Side chains at the interface of a minibinder and a Pseudomonas cation transport ATPase

The surface this binder covers is made of a short helix, the largely hydrophobic face of neighbouring strands, and the loops and tail around them. It belongs to a cation transport ATPase from Pseudomonas, and the sequence here may be a single domain of that protein.

Target sequence: MNLQQLFNLAQSQQLNSLELIALEGGNYVLHAITPQRCEPVLDEQGKVLHLRSMTQARDVLQGITPVPFHLVQQVVQDEACGLGGGPQEPMRLPISLQSAW

The starting minibinder, 68 residues long: SPEGYDILRQLLSIISQAYKYKPDKRLYRRFMRRYYRVKRAVERGESAKRIKRMFDDLVAYIVREASQ

Modelled complex:
């Protein structure tokens, strides 16, 4: 889904949570968790959206209807969603979506 | 500023959670040393842009080091 679809899902209370996935090499991707499945957030070209930092992630999410938000280490696939069933538990850090900056 | 202190609170929460995940005292001390650099920058009234960069750099460092 793209950012507009993500915002619409959050506003209609169909978004359970967001995960910011830390990738090897210092980039991040966003995963949207719905009751049905986990989906990557896409850019305007339909490719997986890559973010350079936590503050950039908050900037692009600014104004979203609040949902639980976690920073997660890479688990299995670079851009894959719903494959977090590996043998080791990933680090999950609750993070605030709201920032005064 | 209240914005700077909010970032400091988030950093402490992140460091605490990283220690629960990987209870490595040497690594925890490294995280705390860098946390205090950010804290001093906030107390000196450094710019929001600089504090955000320090925050992002420390978060990336924590994720990399604690997940190895």
């Amino acid at each position: 889904m793209n950012l507009q679809q993500l915002f619409n899902l959050a506003q209609s209370q169909q978004l359970n949570s967001l995960e910011l996935i830390a990738l090897e090499g210092g980039n991040y991707v966003l995963h949207a968790i719905t009751p049905q499945r986990c989906e990557p957030v896409l850019d305007e070209q339909g490719k997986v959206l890559h973010l350079r930092s936590m503050t950039q992630a908050r900037d692009v999410l600014q104004g979203i209807t609040p949902v639980p938000f976690h920073l997660v280490q890479q688990v299995v696939q670079d851009e894959a969603c719903g494959l977090g069933g590996g043998p080791q538990e990933p680090m999950r850090l609750p993070i605030s979506l709201q920032s005064a900056w | 500023s209240p914005e700077g202190y909010d970032i400091l609170r988030q950093l402490l929460s992140i460091i605490s959670q990283a220690y629960k995940y990987k209870p490595d005292k040497r690594l925890y001390r490294r995280f705390m040393r860098r946390y205090y650099r950010v804290k001093r920058a906030v107390e000196r009234g450094e710019s929001a842009k600089r504090i955000k960069r320090m925050f992002d750099d420390l978060v990336a460092y924590i994720v990399r080091e604690a997940s190895q």

Binder helix 1 runs along the target from E89 to W101 and also reaches R58. Binder helix 3 covers target S53, M54 and T55, then crosses L71, Q73 and M91. Every structure and every change in binding described here comes from computation, not measurement. Each trial makes substitutions in the parent sequence, meaning the best design so far, and is compared with it.

What happens when I14->R/Y21->E puts two charges on helix 1?

Result: Predicted affinity falls sharply. In the parent sequence, I14 rests on target I95, while Y21 lies against target P90 and M91 and hydrogen bonds to the E89 backbone. The variant cannot be placed reliably. Charges probably suit these nonpolar neighbours poorly, though neither substitution can be blamed alone.

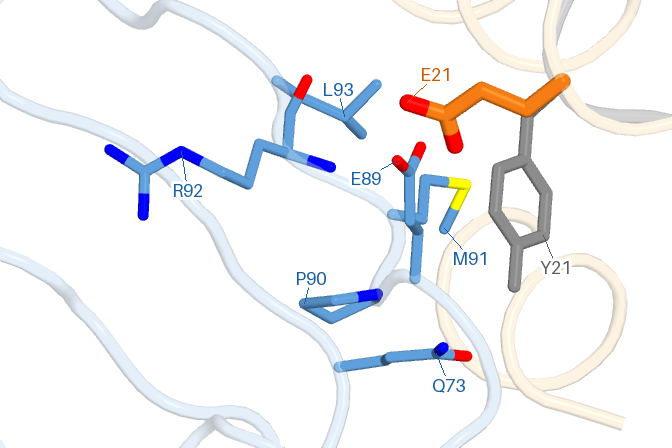
Y21->E, overlaid on the parent pose, with the old side chain gray, the new one orange, and target residues including E89, P90 and M91 blue. Here and below, any dashes link polar atoms that lie close in one sampled model; only those that persist from model to model count as bonds in the text.

How does the uncharged pair Y21->V/K52->N fare?

Result: A large predicted loss. Valine is probably too short to reach the target E89 backbone as tyrosine does, and asparagine lacks the long stem that binder K52 lays against target T55 and W101. No dependable pose emerges to confirm either idea.

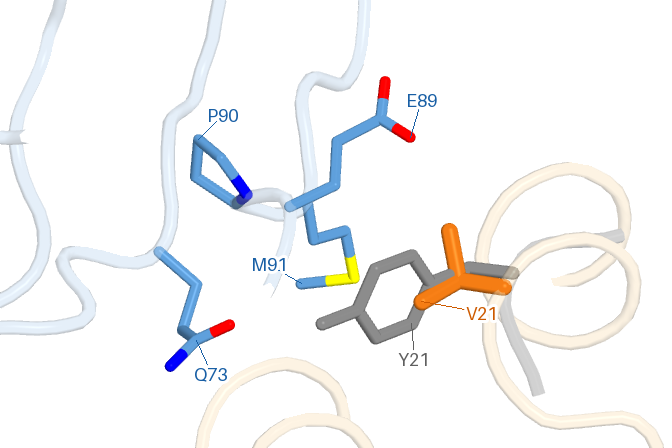
Y21->V beside target E89, P90 and M91.

What about D56->E/S67->A on helix 3?

Result: The variant is predicted to bind far worse, and its placement is uncertain. Binder D56 hydrogen bonds to the target S53 and T55 side chains and the M54 and T55 backbone, as aspartate often does at the start of a helix. Glutamate keeps the charge but may overshoot. Shortening binder S67, which touches target Q73, could also contribute.

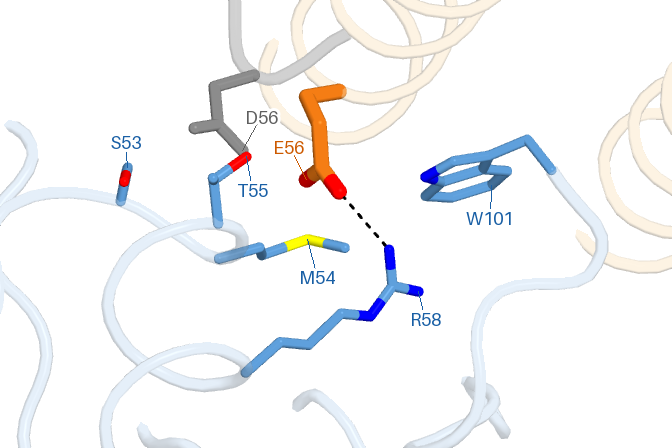
D56->E near target S53, M54 and T55.

Does A48->K make a difference?

Result: Predicted affinity is essentially unchanged, and the parent sequence stays. Lysine leans on target W101 as alanine does, presumably through its hydrocarbon stem.

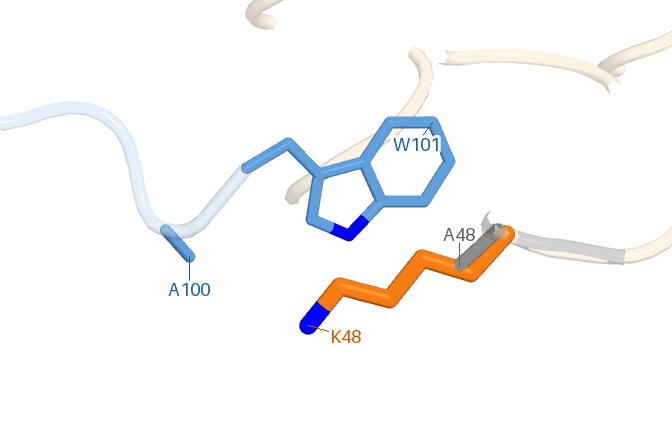
A48->K with target A100 and W101.

How does the interface respond to the added bulk of V63->W/S67->L?

Result: Predicted affinity is much lower. Binder V63 fits against target L71 and M91, with binder S67 nearby on target Q73. The larger pair may hold helix 3 off the strands, although the variant yields no trustworthy pose to inspect.

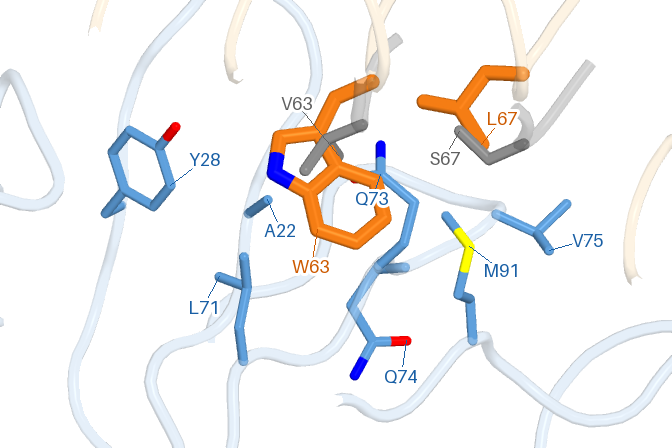
V63->W/S67->L facing target L71, Q73 and M91.

What do the two methionines of E3->M/Y21->M bring?

Result: No appreciable predicted change, so neither is kept. Binder position 3 lets go of target A100 and W101, and M21 retains target M91 without the hydrogen bond to E89. Among other rearrangements, target R58 trades its hydrogen bond with binder Q10 for a salt bridge with binder D6. Gains and losses may cancel.

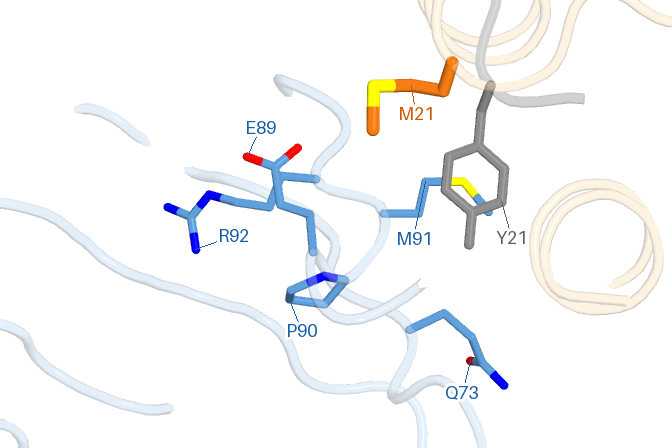
Y21->M alongside target E89, P90 and M91.

What follows from V59->M, in the middle of the helix 3 contact face?

Result: A predicted loss. Binder V59 only grazes target Y28 and L71, whereas methionine presses on target M54. An added contact need not help, and the longer chain may crowd this spot.

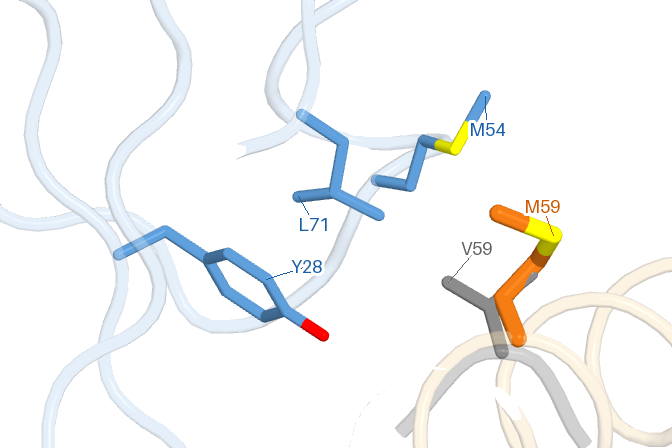
V59->M among target Y28, M54 and L71.

How does Y21->I do on its own?

Result: It is predicted to bind worse. Isoleucine holds target M91 but gives up P90 and the E89 hydrogen bond, and binder Q10 loses its bond to target R58. Since methionine is tolerated here, at least alongside E3->M, reach or flexibility may matter more than the hydrogen bond itself.

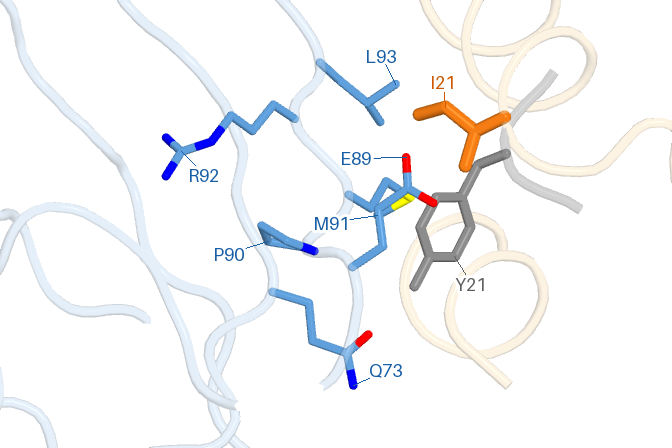
Y21->I next to target E89, P90 and M91.

What does A48->I do near the start of helix 3?

Result: A large predicted gain, and this becomes the parent sequence. Alanine touches target W101, yet isoleucine has no persistent target contact, so local packing does not explain the outcome. Elsewhere, binder D6 picks up target S99 and the A100 backbone, binder Q10 moves from target R58 to I95, and binder I51 leaves target W101. The effect may be indirect.

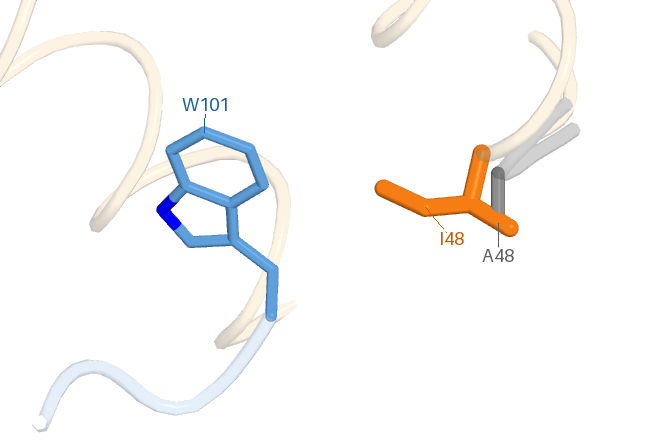
A48->I and target W101.

With I48 in place, where does Q10->L/L11->A lead?

Result: Predicted affinity rises, and both substitutions are carried forward. Binder Q10 touches target I95 and bonds to the S96 backbone; leucine instead lies along target R58, which now forms a salt bridge with binder D6. Leucine may steady the arginine's stem. Binder position 11 has no lasting target contact either way, but its share cannot be separated.

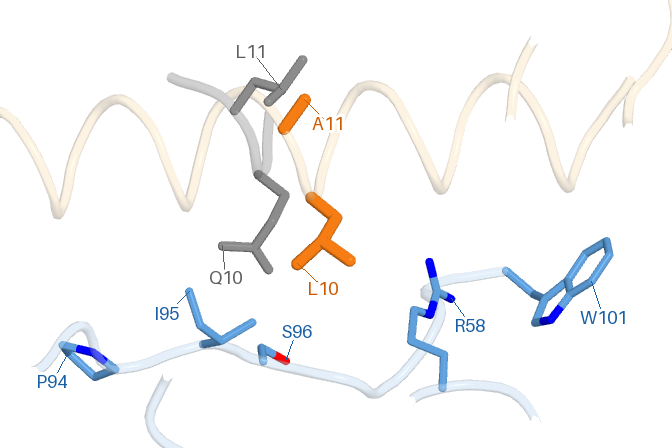
Q10->L/L11->A with target R58, I95 and S96.

What is the effect of R9->S/V59->L, one substitution on each contact helix?

Result: Predicted affinity drops steeply. Serine loses the hydrogen bond from binder R9 to the target S96 backbone and merely brushes target A100. Binder V59 now touches target M54, and leucine adds target L71. The missing bond, crowding by leucine, or both could be responsible.

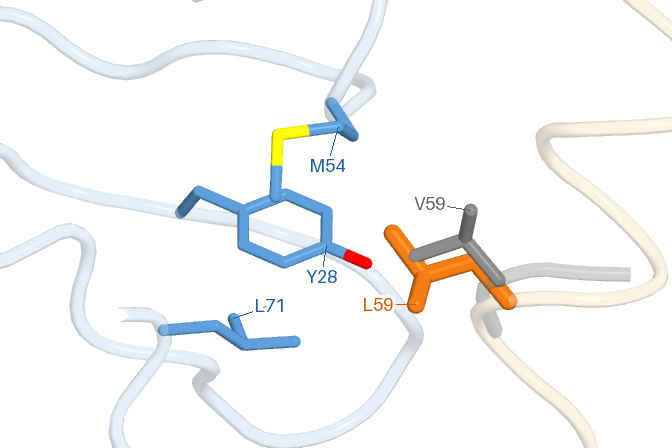
V59->L against target Y28, M54 and L71.

Suppose two charged residues turn hydrophobic, in K52->I/D56->L?

Result: A heavy predicted loss, with no well-defined pose. Binder K52 rests on target T55, and binder D56 supplies the hydrogen bonds around target S53 to T55. Leucine cannot make them. Both pairs that replace D56 fare badly, which implicates the aspartate without isolating it.

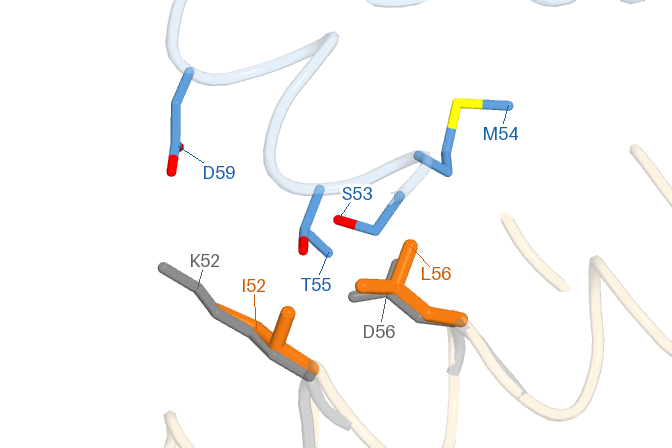
K52->I/D56->L, overlaid on the parent pose, near target S53, M54, T55 and D59.

How do the histidines of R9->H/I14->H compare?

Result: This variant is predicted to bind much worse. Binder H9 loses target S96, while H14 exchanges target I95 for M54, L93 and a bond to the P94 backbone. The binder shifts, gaining contact with target W101 as its own D6 and L10 part from target R58, apparently a poor trade.

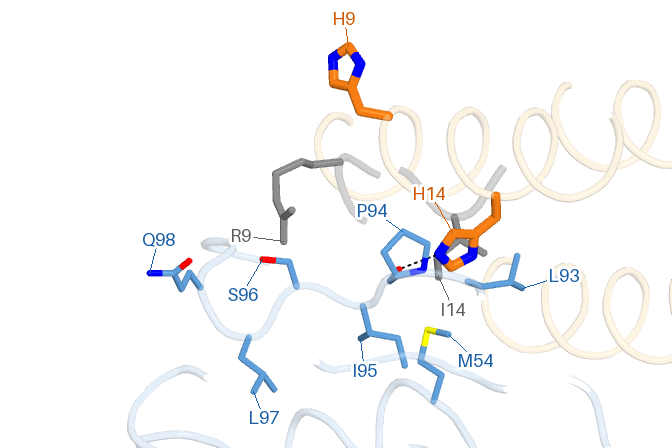
R9->H/I14->H with target M54, L93, P94, I95 and S96.

What comes of L10->K/I14->V?

Result: Predicted affinity is far lower. Binder K10 hydrogen bonds to target S99 but brings a positive charge close to target R58, whose salt bridge with binder D6 disappears. Binder V14 scarcely reaches target L93 and I95. Repulsion and looser packing are both plausible causes.

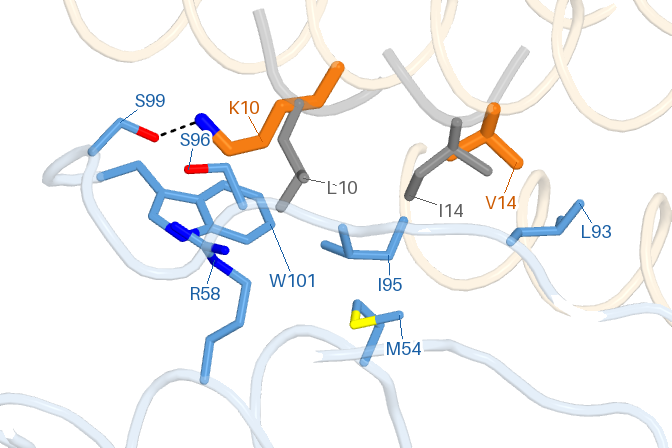
L10->K/I14->V near target R58, L93, I95 and S99.

What does P2->A/R9->V change in the first turns of helix 1?

Result: Predicted affinity falls. Binder P2 rests on target W101 and binder R9 bonds to the target S96 backbone, but neither replacement keeps a lasting contact. The salt bridge from binder D6 to target R58 also goes. Serine, histidine and valine at position 9 all accompany predicted losses, so arginine's reach probably matters, though each comes with a second substitution.

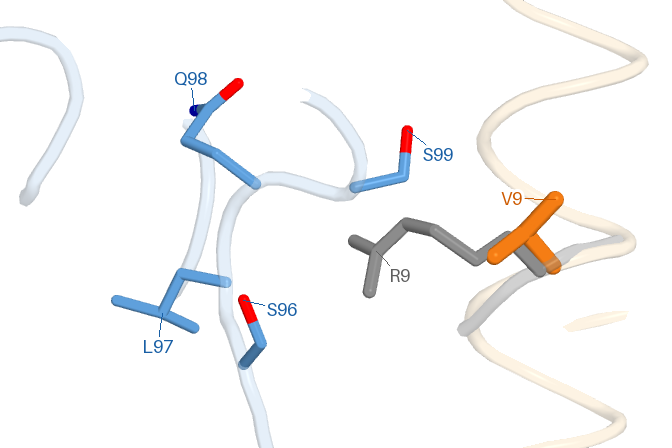
R9->V beside target S96, L97, Q98 and S99.

And I14->V alone?

Result: Predicted affinity holds about level, and the parent sequence keeps I14. Valine still sits on target I95, so a slightly smaller hydrophobic residue seems adequate. This points to binder K10, alone or in combination with V14, as the source of the predicted loss with L10->K/I14->V.

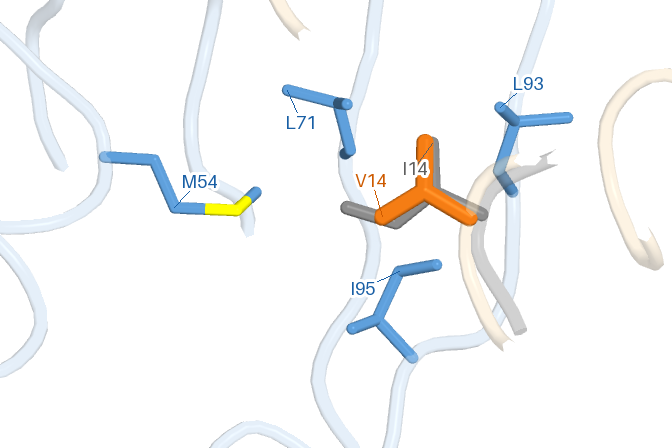
I14->V among target M54, L71, L93 and I95.

How does the polar pair S13->Q/K52->S perform?

Result: It is predicted to bind better and becomes the parent sequence. Binder S13 has no regular target partner, whereas glutamine lies against target I95 and S96 and hydrogen bonds to both the side chain and backbone of S96. Binder S52 touches target T55 as lysine does. Glutamine's longer reach is a likely explanation, but neither substitution is tested alone.

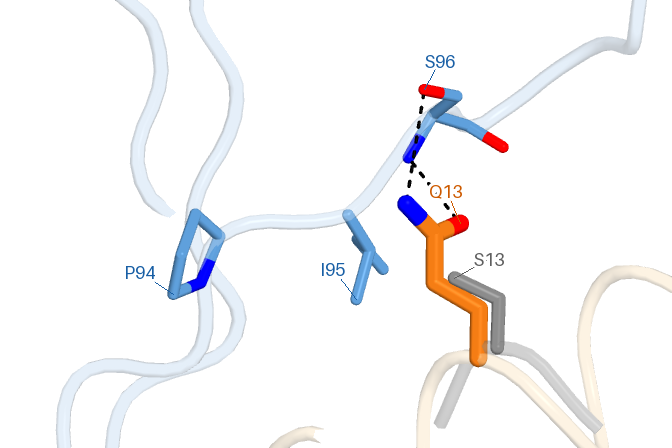
S13->Q with target P94, I95 and S96.

What happens with Q13->D/V59->L?

Result: A large predicted loss. The shorter aspartate only skims target P94 and S96, giving up glutamine's hydrogen bonds, and binder R9 also loses its bond to S96. Binder L59 again adds target L71 to the M54 contact. Either substitution could be costly, since every variant that enlarges V59 has lower predicted affinity.

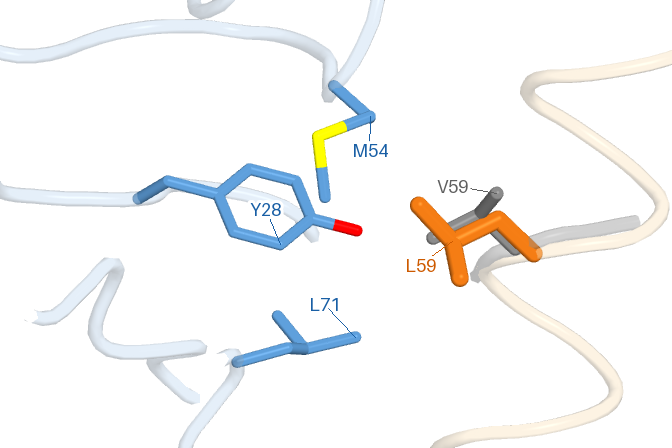
V59->L facing target Y28, M54 and L71.

The best design overall carries Q10->L/L11->A/S13->Q/A48->I/K52->S. It is predicted to bind far better than the starting minibinder, and its interface is modelled with confidence.

Final sequence: SPEGYDILRLALQIISQAYKYKPDKRLYRRFMRRYYRVKRAVERGESIKRISRMFDDLVAYIVREASQ

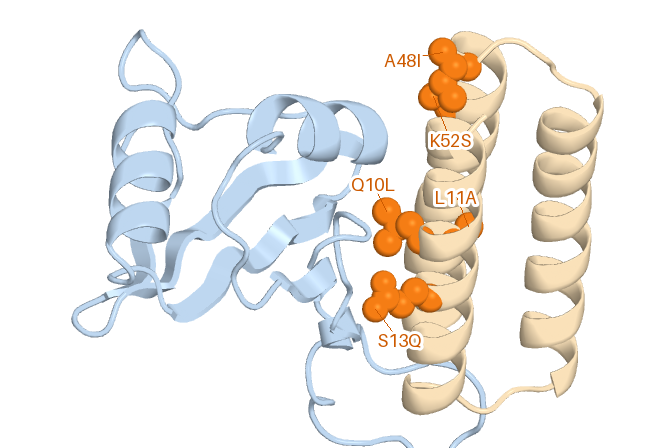
The whole final complex, with the target pale blue, the binder pale orange, and side chains that differ from the start as orange spheres.

What, then, does this target want from a binder? On binder helix 1, the predictions favor aspartate at 6 for the charge of target R58, and leucine at 10 against R58 and I95. They favor long hydrogen-bonding side chains, binder R9 and Q13, for target S96, and isoleucine or valine at 14 for target I95. Binder Q17, never varied, covers target L93 and P94. At 21 they favor tyrosine, or perhaps methionine, against target M91.

On binder helix 3, the predictions favor aspartate at 56 for target S53 and T55, compact valines at 59 and 63 over target M54, L71 and M91, and small serines at 52 and 67. They also favor isoleucine at 48, for reasons its contacts do not reveal. With the caution that most of the evidence comes from paired substitutions, they argue against replacing binder D56, shortening binder R9 or Q13, adding bulk at 59, 63 or 67, placing charges at 14 and 21, or putting lysine at 10 beside target R58.